Replacement trials on a nanobody against Regulator of nucleoside diphosphate kinase

The target is Regulator of nucleoside diphosphate kinase from Bradyrhizobium: MSNIGVDTTERLPSIVIPRRDHARLERLADDAVKERHPVGSFLMSEIRRAVVFETNQVPDGAVCLNEWVTYRVDGGRQSESKILVCPHDLRNGLVELSVLSPLGAALLGMSVGQRMKFFSIEGGLHSVIVESVLAPAGAPVLFPAKSCRSAGRASTSSPEPDDDGPQAA

The starting nanobody, numbered sequentially rather than by an antibody scheme: QVQLVETGGGLVQPGGSLKLSCAASGSILRFYSVGWYRQAPGKQRELVATMSYSGSTNSEDSVKGRFTISRDNAKNTVYLQMNSLKPEDTAVYYCNANLGDVRYGQYWGQGTQVTVSS

Computed backbone of the complex, before any changes:
């Protein structure tokens, strides 16, 4: 069902969410919807359509919480790199991007090479493409233990971090 | 759609003080990181001070110790207390609220002029 190239297409990219992150993301989105947060419904929709993977089976090119993503908006000349985080974990907007933002929600669970459209909160329509999920050259070492790529495959420890208190606050 | 309206700008002598206010429409400011930016004639807009969703603050080095950002989520208002003002602080000051994305998830106010006459 290809439309006339407008803002919404039925061919949304397939997205993935590690099981480790899924419950936290659902709670975040549910709370945001209840409080009428402008991104809440969009984030919830993305979470509901995602394929949930066991954390150790998430594809290498998937955009995950607490990991780098490099992307390009609207075919611009410059890429940007950010670590995708939950809003409570956001400390530095030059480095981190909230998953509860239009761009952050659009990027969640995408894979390298996929495109997604999103509206800014001022109503502008934009398109984003994921270029990389590797840390960019010269990036600070900000790898949190909660990154889905750093999960130990041979280890059965920490099937789910119980409390994000100190490291999340 | 959220609107941000700045007040409190004006003309002040060097060494003086001003308190800027930024009132947000609606009651959703609690989810936003907030900040003040300024733009002097012929210069790019620059960061002055920000406060994250969690309450952590960050300020440009040239205003540290002189400017303090605060907010009152119950009143949907962000403040900038400016002390020991210098002629270099002359600029249009803009309020910003963002959802953790400074490009596509933000609102800007229309700005308020601060002039520090030397």

All structures and binding outcomes here are computational predictions, and none has been measured.

Trial 1 makes L99S in CDR3, where the binder's Leu99 rests against target His37, Ser101 and Ile121. The replacement is predicted to be deleterious, and the starting design remains the current lead. The variant cannot be placed reliably, perhaps because the starting pose depends on leucine's nonpolar bulk.

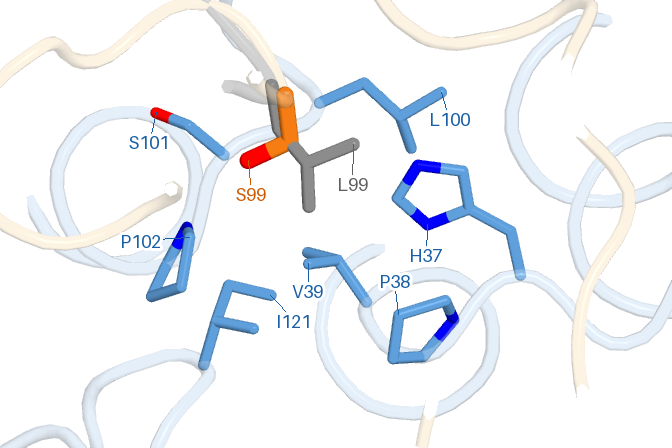
L99S near target His37, Ser101 and Ile121, with the old side chain gray, the new one orange and target residues blue. These views use one predicted model apiece and draw its polar contacts as dashes; only those that persist from model to model count as bonds in the text.

Trial 2 combines S33I/S52A/S54D in CDR1 and CDR2. The first two serines graze target Leu90, and the third grazes His88. The modelled interface improves, making this the current lead. Binder Ile33 lies against target Leu90, Arg91 and Asn92, Ala52 meets Arg91, and Asp54 forms a salt bridge with that arginine. The pose shifts: binder Phe31 gains target Leu28, Pro87 and Leu100, while binder Gly100 loses its backbone hydrogen bond to target Ser98. Nonpolar contact and charge pairing around Arg91 probably help, though no one replacement can be credited.

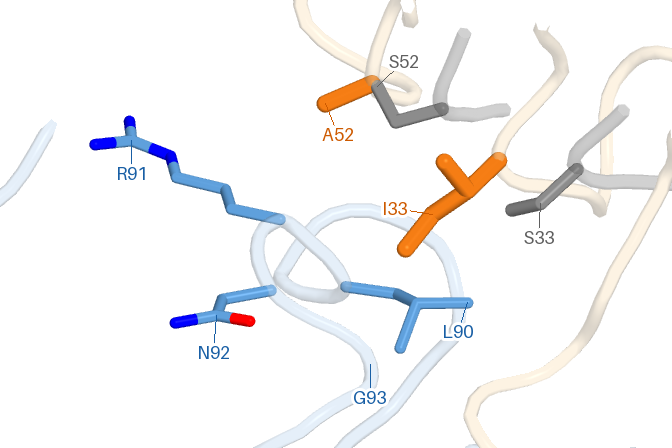
S33I and S52A beside target Leu90, Arg91 and Asn92.

Trial 3 is F31L/I33L/G100N. Binder Phe31 touches target Leu28, Glu35, His37, Pro87 and Leu100, Ile33 covers the Leu90 loop, and Gly100 hydrogen-bonds through its backbone to target Lys82. The result is a much poorer predicted binder. No credible pose emerges, and the lost ring, altered branching or added side chain could each be responsible.

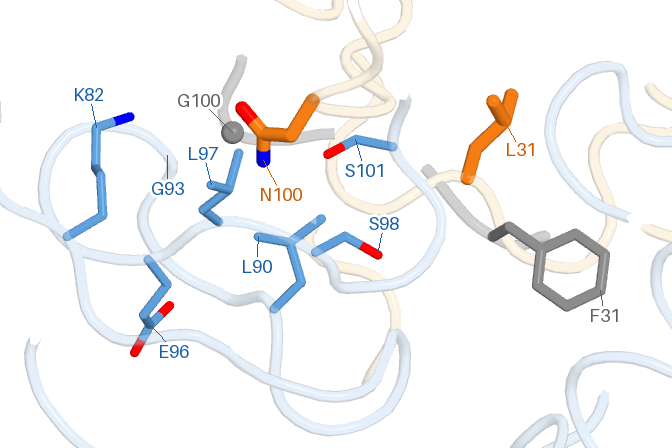
F31L and G100N laid onto the earlier pose, with target Lys82, Leu97 and Ser98.

Trial 4 tests G100D alone, at the glycine bonded to target Lys82. It is computed to be strongly unfavorable. The aspartate finds no stable partner and the pose moves, separating binder Phe31 from target Pro87 and binder Ala52 from Arg91. This part of CDR3 may need glycine's small size or backbone freedom.

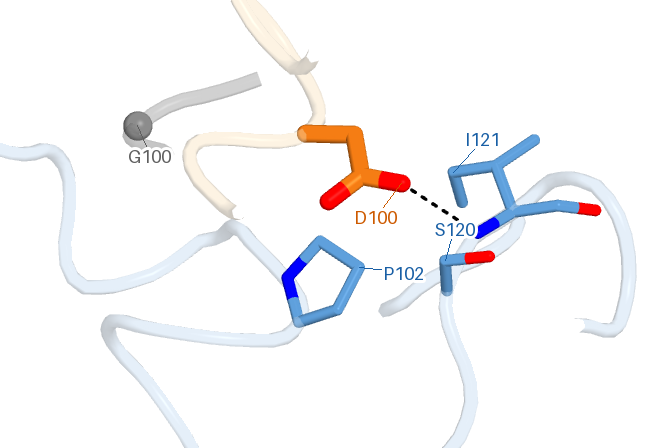
G100D near target Pro102, Ser120 and Ile121, with the old binder laid onto the new pose.

Trial 5 pairs I33V/L99M. Binder Ile33 spans target Leu90 to Asn92, while Leu99 now touches target Ser98 and Ser101 and shares a backbone hydrogen bond with Ser98. The modelled interface deteriorates sharply. In a shifted pose, valine keeps only Leu90, and methionine reaches His37, Pro38, Ser101 and Ile121 but lacks the hydrogen bond. Its extra contacts apparently do not repay these losses.

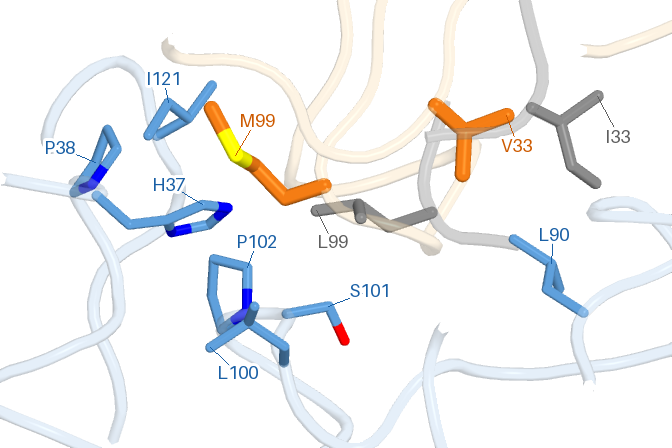
I33V and L99M with target Leu90, His37, Pro38 and Ile121.

Trial 6 makes S27Y/Y32N in CDR1, where Ser27 brushes target Glu35 and Tyr32 leans on target His37. The variant is expected to be a weaker binder. Tyr27 reaches His37 and Pro38, but Asn32 holds nothing steadily, and binder Phe31 and Tyr53 lose target Leu28 and Pro87, respectively. A ring at 27 seems not to substitute for one at 32.

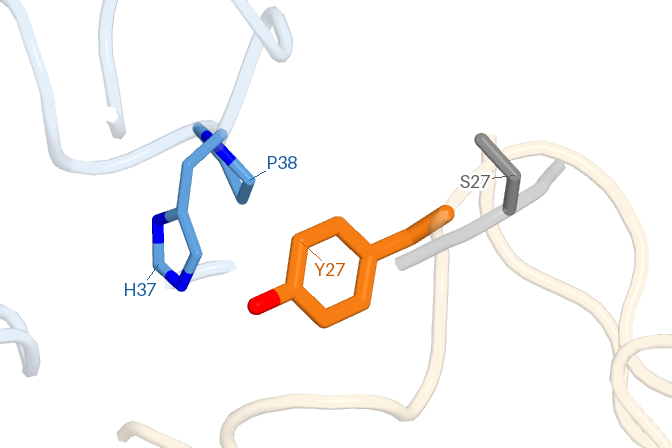
S27Y beside target His37 and Pro38, with the old binder laid onto the new pose.

Trial 7 is I28M/G105V. Binder Ile28 contacts target Glu35 and His37, and Gly105 sits at the edge of target Pro102 and Ile121. The pair is predicted to be highly deleterious. With no dependable pose the cause is unclear, although valine might crowd CDR3.

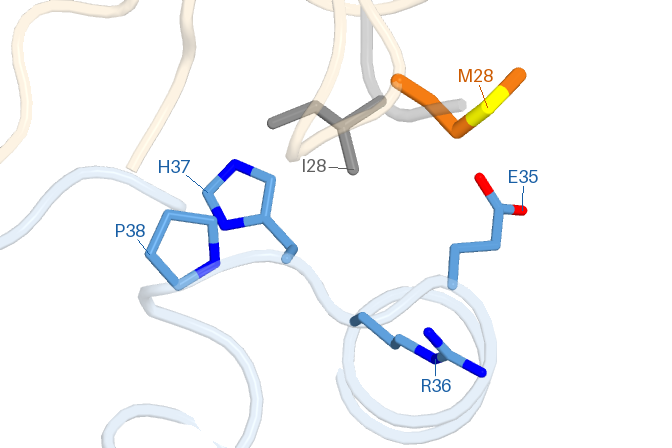
I28M laid onto the earlier pose, near target Glu35, His37 and Pro38.

Trial 8 applies F31I/L99M/Y104L. Besides the central Phe31 and the Leu99 next to target Ser98, it changes binder Tyr104, which lies against target Val73, Leu103, Phe118, Ser120 and His126 and makes a backbone hydrogen bond with Ile121. The computed effect is very unfavorable. The complex is not modelled with confidence, plausibly because smaller aliphatic groups cannot cover what the two rings did.

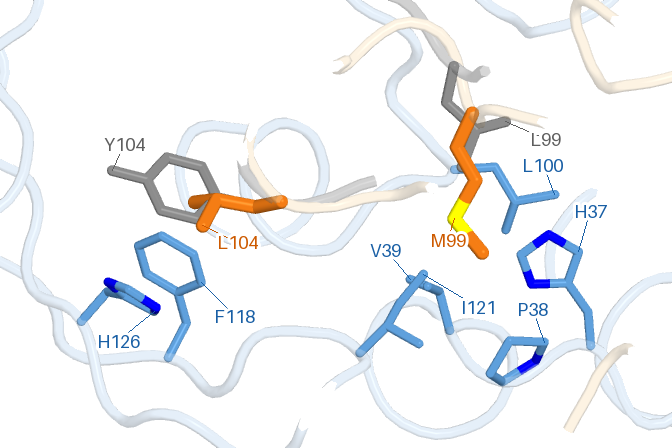
L99M and Y104L with target His37, Phe118, Ile121 and His126.

Trial 9 introduces A52G/N98Y/L99F. Binder Ala52 touches target Arg91, Asn98 skims target Leu90 and Gly93, and Leu99 is bonded to target Ser98. This is a far poorer predicted binder. Tyr98 meets Leu90 and hydrogen-bonds to the target's Glu96 backbone, and Phe99 reaches His37, Pro38 and Ile121. However, Gly52 lets go of Arg91, the Ser98 bond disappears, and binder Phe31 loses Leu28, Pro87 and Leu100. The new rings may push the binder out of register.

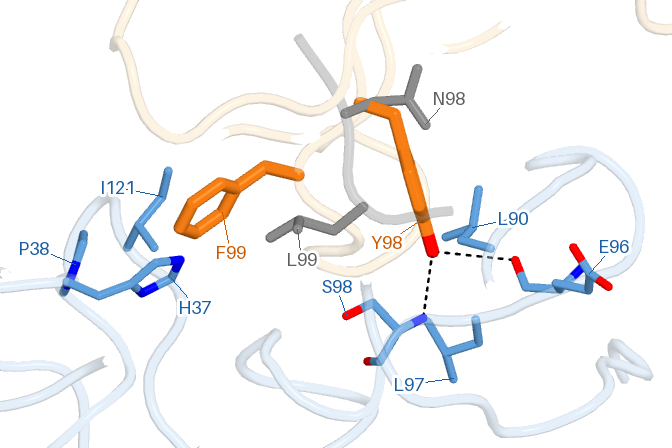
N98Y and L99F among target Leu90, Glu96, His37 and Ile121.

Trial 10 returns to L99S, now on the current lead from trial 2, where the leucine lies along target Ser98 and Ser101. The replacement is predicted to be strongly beneficial and is carried forward. Serine keeps the backbone hydrogen bond to Ser98, and binder Val2 gains target Pro38. The contrast with trial 1 suggests that the shifted pose uses mainly the backbone here, so a small polar side chain fits better.

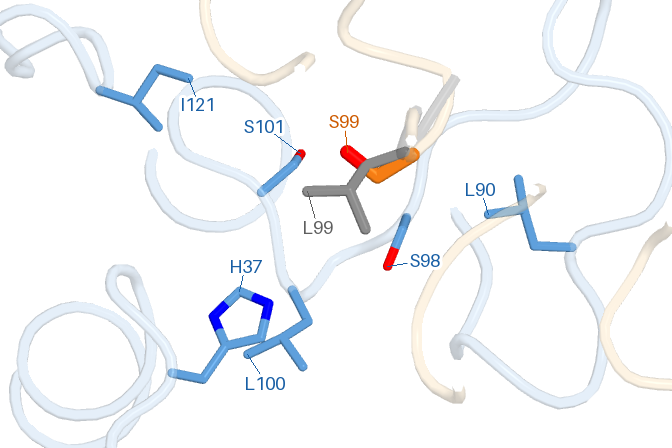
L99S near target Ser98, Leu100 and Ser101.

Trial 11 combines A52L/G100R, at the binder residues that meet target Arg91 and Lys82, respectively. A much weaker binder is expected. No trustworthy pose results. Both side chains may be too large, and arginine would also bring positive charge near Lys82.

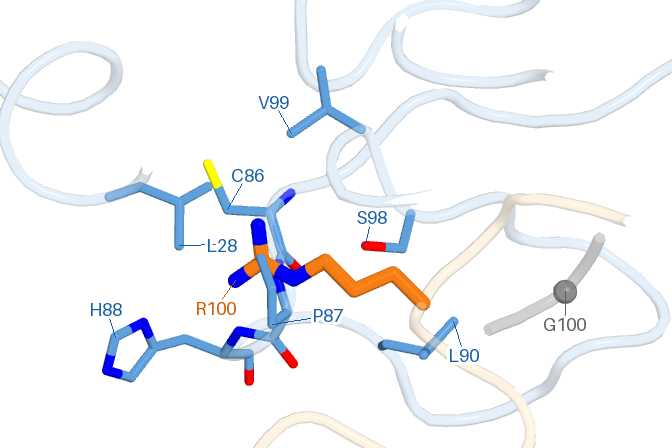
G100R laid onto the earlier pose, near target Pro87, Leu90 and Ser98.

Trial 12 makes T50D at a CDR2 threonine with no lasting target contact. It is predicted to be neutral, and the current lead stands. Aspartate also stays clear of the target, which probably explains the indifference.

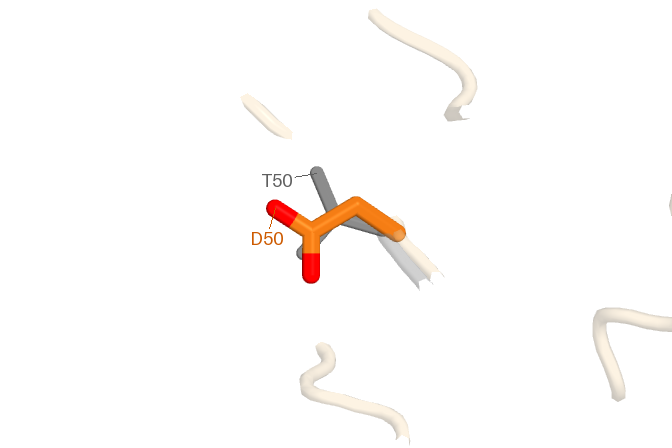
T50D, with no target residue close enough to draw.

Trial 13 tests I33P, at the isoleucine covering target Leu90, Arg91 and Asn92. The modelled interface deteriorates greatly. Proline retains only Leu90, and as the pose shifts, binder Val2 and Ile28 lose their contacts with the target's Glu35 to Pro38 stretch. Shorter reach and a constrained backbone are likely causes.

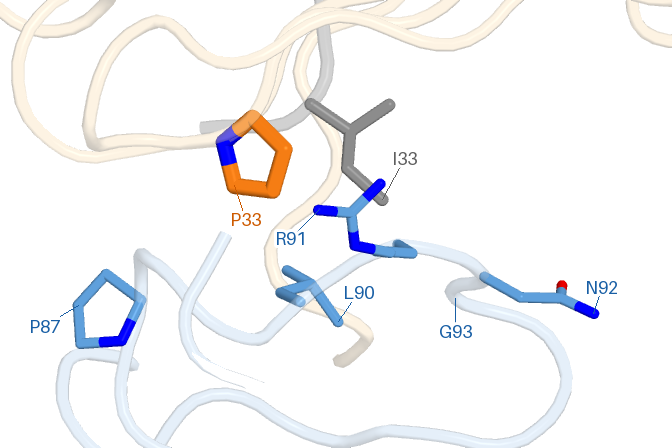
I33P beside target Leu90, Arg91 and Asn92.

Trial 14 is S99G, at the serine whose backbone pairs with target Ser98. It is computed to be very unfavorable. The binder adopts a different pose in which Gly99 only brushes target Ser101. Smallness alone seems insufficient, perhaps because two consecutive glycines leave CDR3 too flexible.

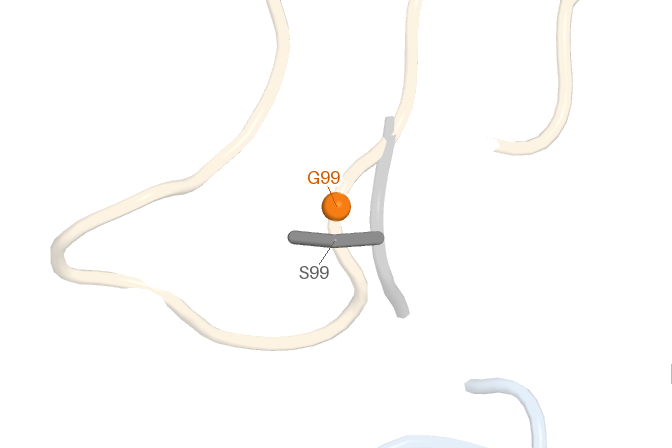
S99G with the old binder laid onto the new pose and no target residue near enough to draw.

Trial 15 makes I28N/R30I/Y32F in CDR1. Ile28 contacts target Glu35 and His37, Arg30 forms a salt bridge with Glu35, and Tyr32 both touches and hydrogen-bonds to His37. The set is predicted to be severely deleterious. Asn28 adds hydrogen bonds to Glu35 and Phe32 reaches Pro38, but the salt bridge and the His37 hydrogen bond vanish. Those losses may outweigh the gains.

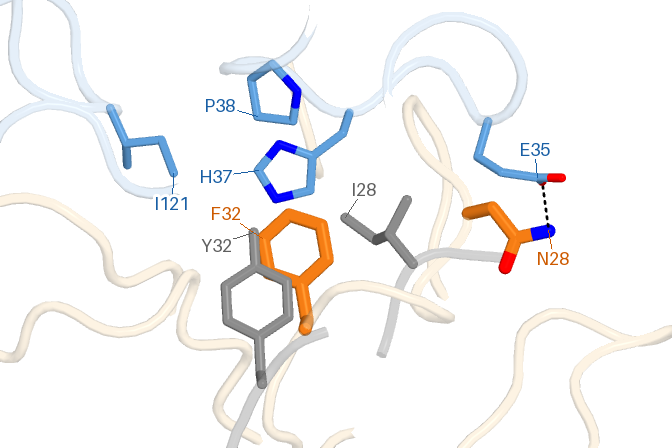
I28N and Y32F with target Glu35, His37 and Pro38.

Trial 16 pairs T50D/Q106N. Binder Thr50 is away from the target, and Gln106 in CDR3 grazes target Ile121. The variant is a better predicted binder and becomes the current lead. Neither position changes its contacts, but binder Asp101 gains a hydrogen bond to target Ser101, while binder Ile28 loses Glu35. Since T50D alone was neutral, Q106N or the combination may adjust CDR3 indirectly.

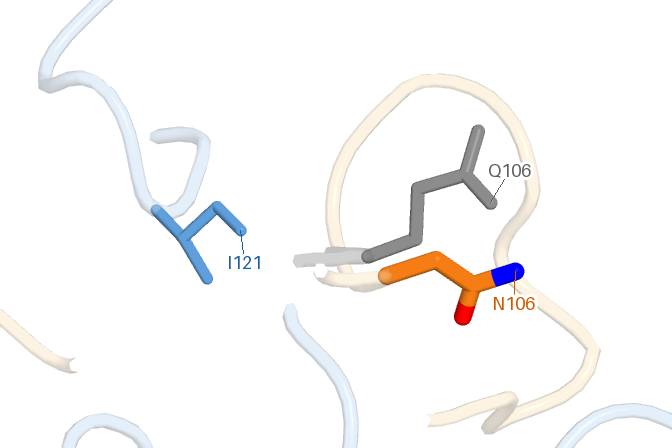
Q106N next to target Ile121.

Trial 17 applies S56D/S99L/Y104L. Binder Ser56 lies at the fringe of target Arg91, Ser99 pairs with target Ser98, and Tyr104 covers the patch around target Phe118. The variant is expected to bind far more weakly and has no reliable pose. Restoring leucine reverses the gain of trial 10, and losing the tyrosine ring probably adds to the cost.

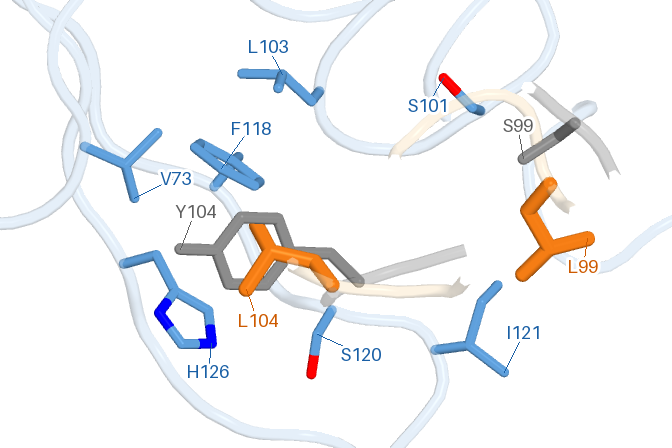
S99L and Y104L with target Ser101, Leu103, Phe118 and His126.

Trial 18 is I28T/F31H/Y53Q. Binder Ile28 touches target His37, Phe31 bridges the Leu28 helix and Pro87, and Tyr53 rests on target Pro87 and His88. The modelled interface deteriorates markedly. Gln53 keeps both partners, but Thr28 makes only glancing contact, and His31 hydrogen-bonds to Glu35 while losing Leu28 and His37. Binder Asp101 also leaves target Leu97 and Ser101. More polar side chains may suit this partly nonpolar surface poorly.

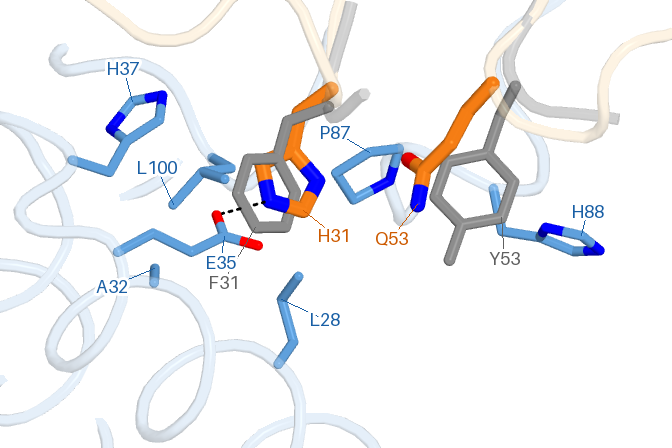
F31H and Y53Q among target Leu28, Glu35, Pro87 and His88.

The best design comes from trial 16 and carries S33I/T50D/S52A/S54D/L99S/Q106N. It is a much better predicted binder than the start, with a confidently modelled interface: QVQLVETGGGLVQPGGSLKLSCAASGSILRFYIVGWYRQAPGKQRELVADMAYDGSTNSEDSVKGRFTISRDNAKNTVYLQMNSLKPEDTAVYYCNANSGDVRYGNYWGQGTQVTVSS

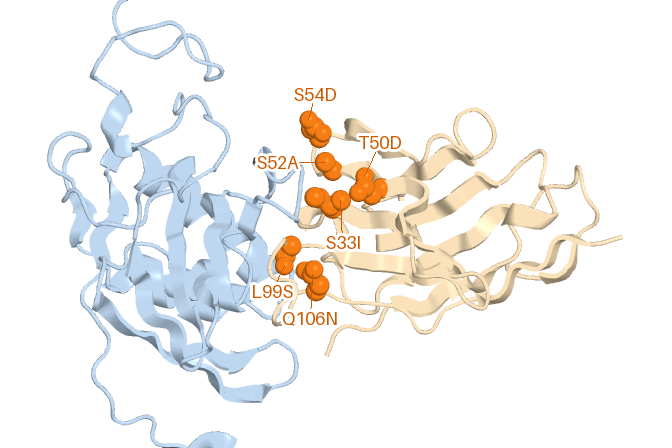
The final complex, with the target pale blue, the binder pale orange and side chains that differ from the start as orange spheres.

The predictions favor a binder with two aromatic anchors, Phe31 against target Leu28, Pro87 and Leu100, and Tyr104 against target Val73, Leu103 and Phe118, although neither was changed alone. Around target Arg91 they favor isoleucine at binder position 33, alanine at 52 and an acid at 54. Target Glu35 and His37 are served by binder Ile28, Arg30 and Tyr32. In CDR3, the preferred arrangement has Ser99 and Gly100 making backbone hydrogen bonds to target Ser98 and Lys82, Asp101 bonding to target Ser101, Arg103 pairing with target Glu80, and asparagine at 106, tested only alongside Asp50.

In this pose, the predictions disfavor bulk or glycine at binder position 99, larger residues at 100, proline at 33 and combinations that remove the anchoring rings. New contacts tend not to compensate for displacing established ones, and a replacement that is unfavorable in one pose can be favorable in another.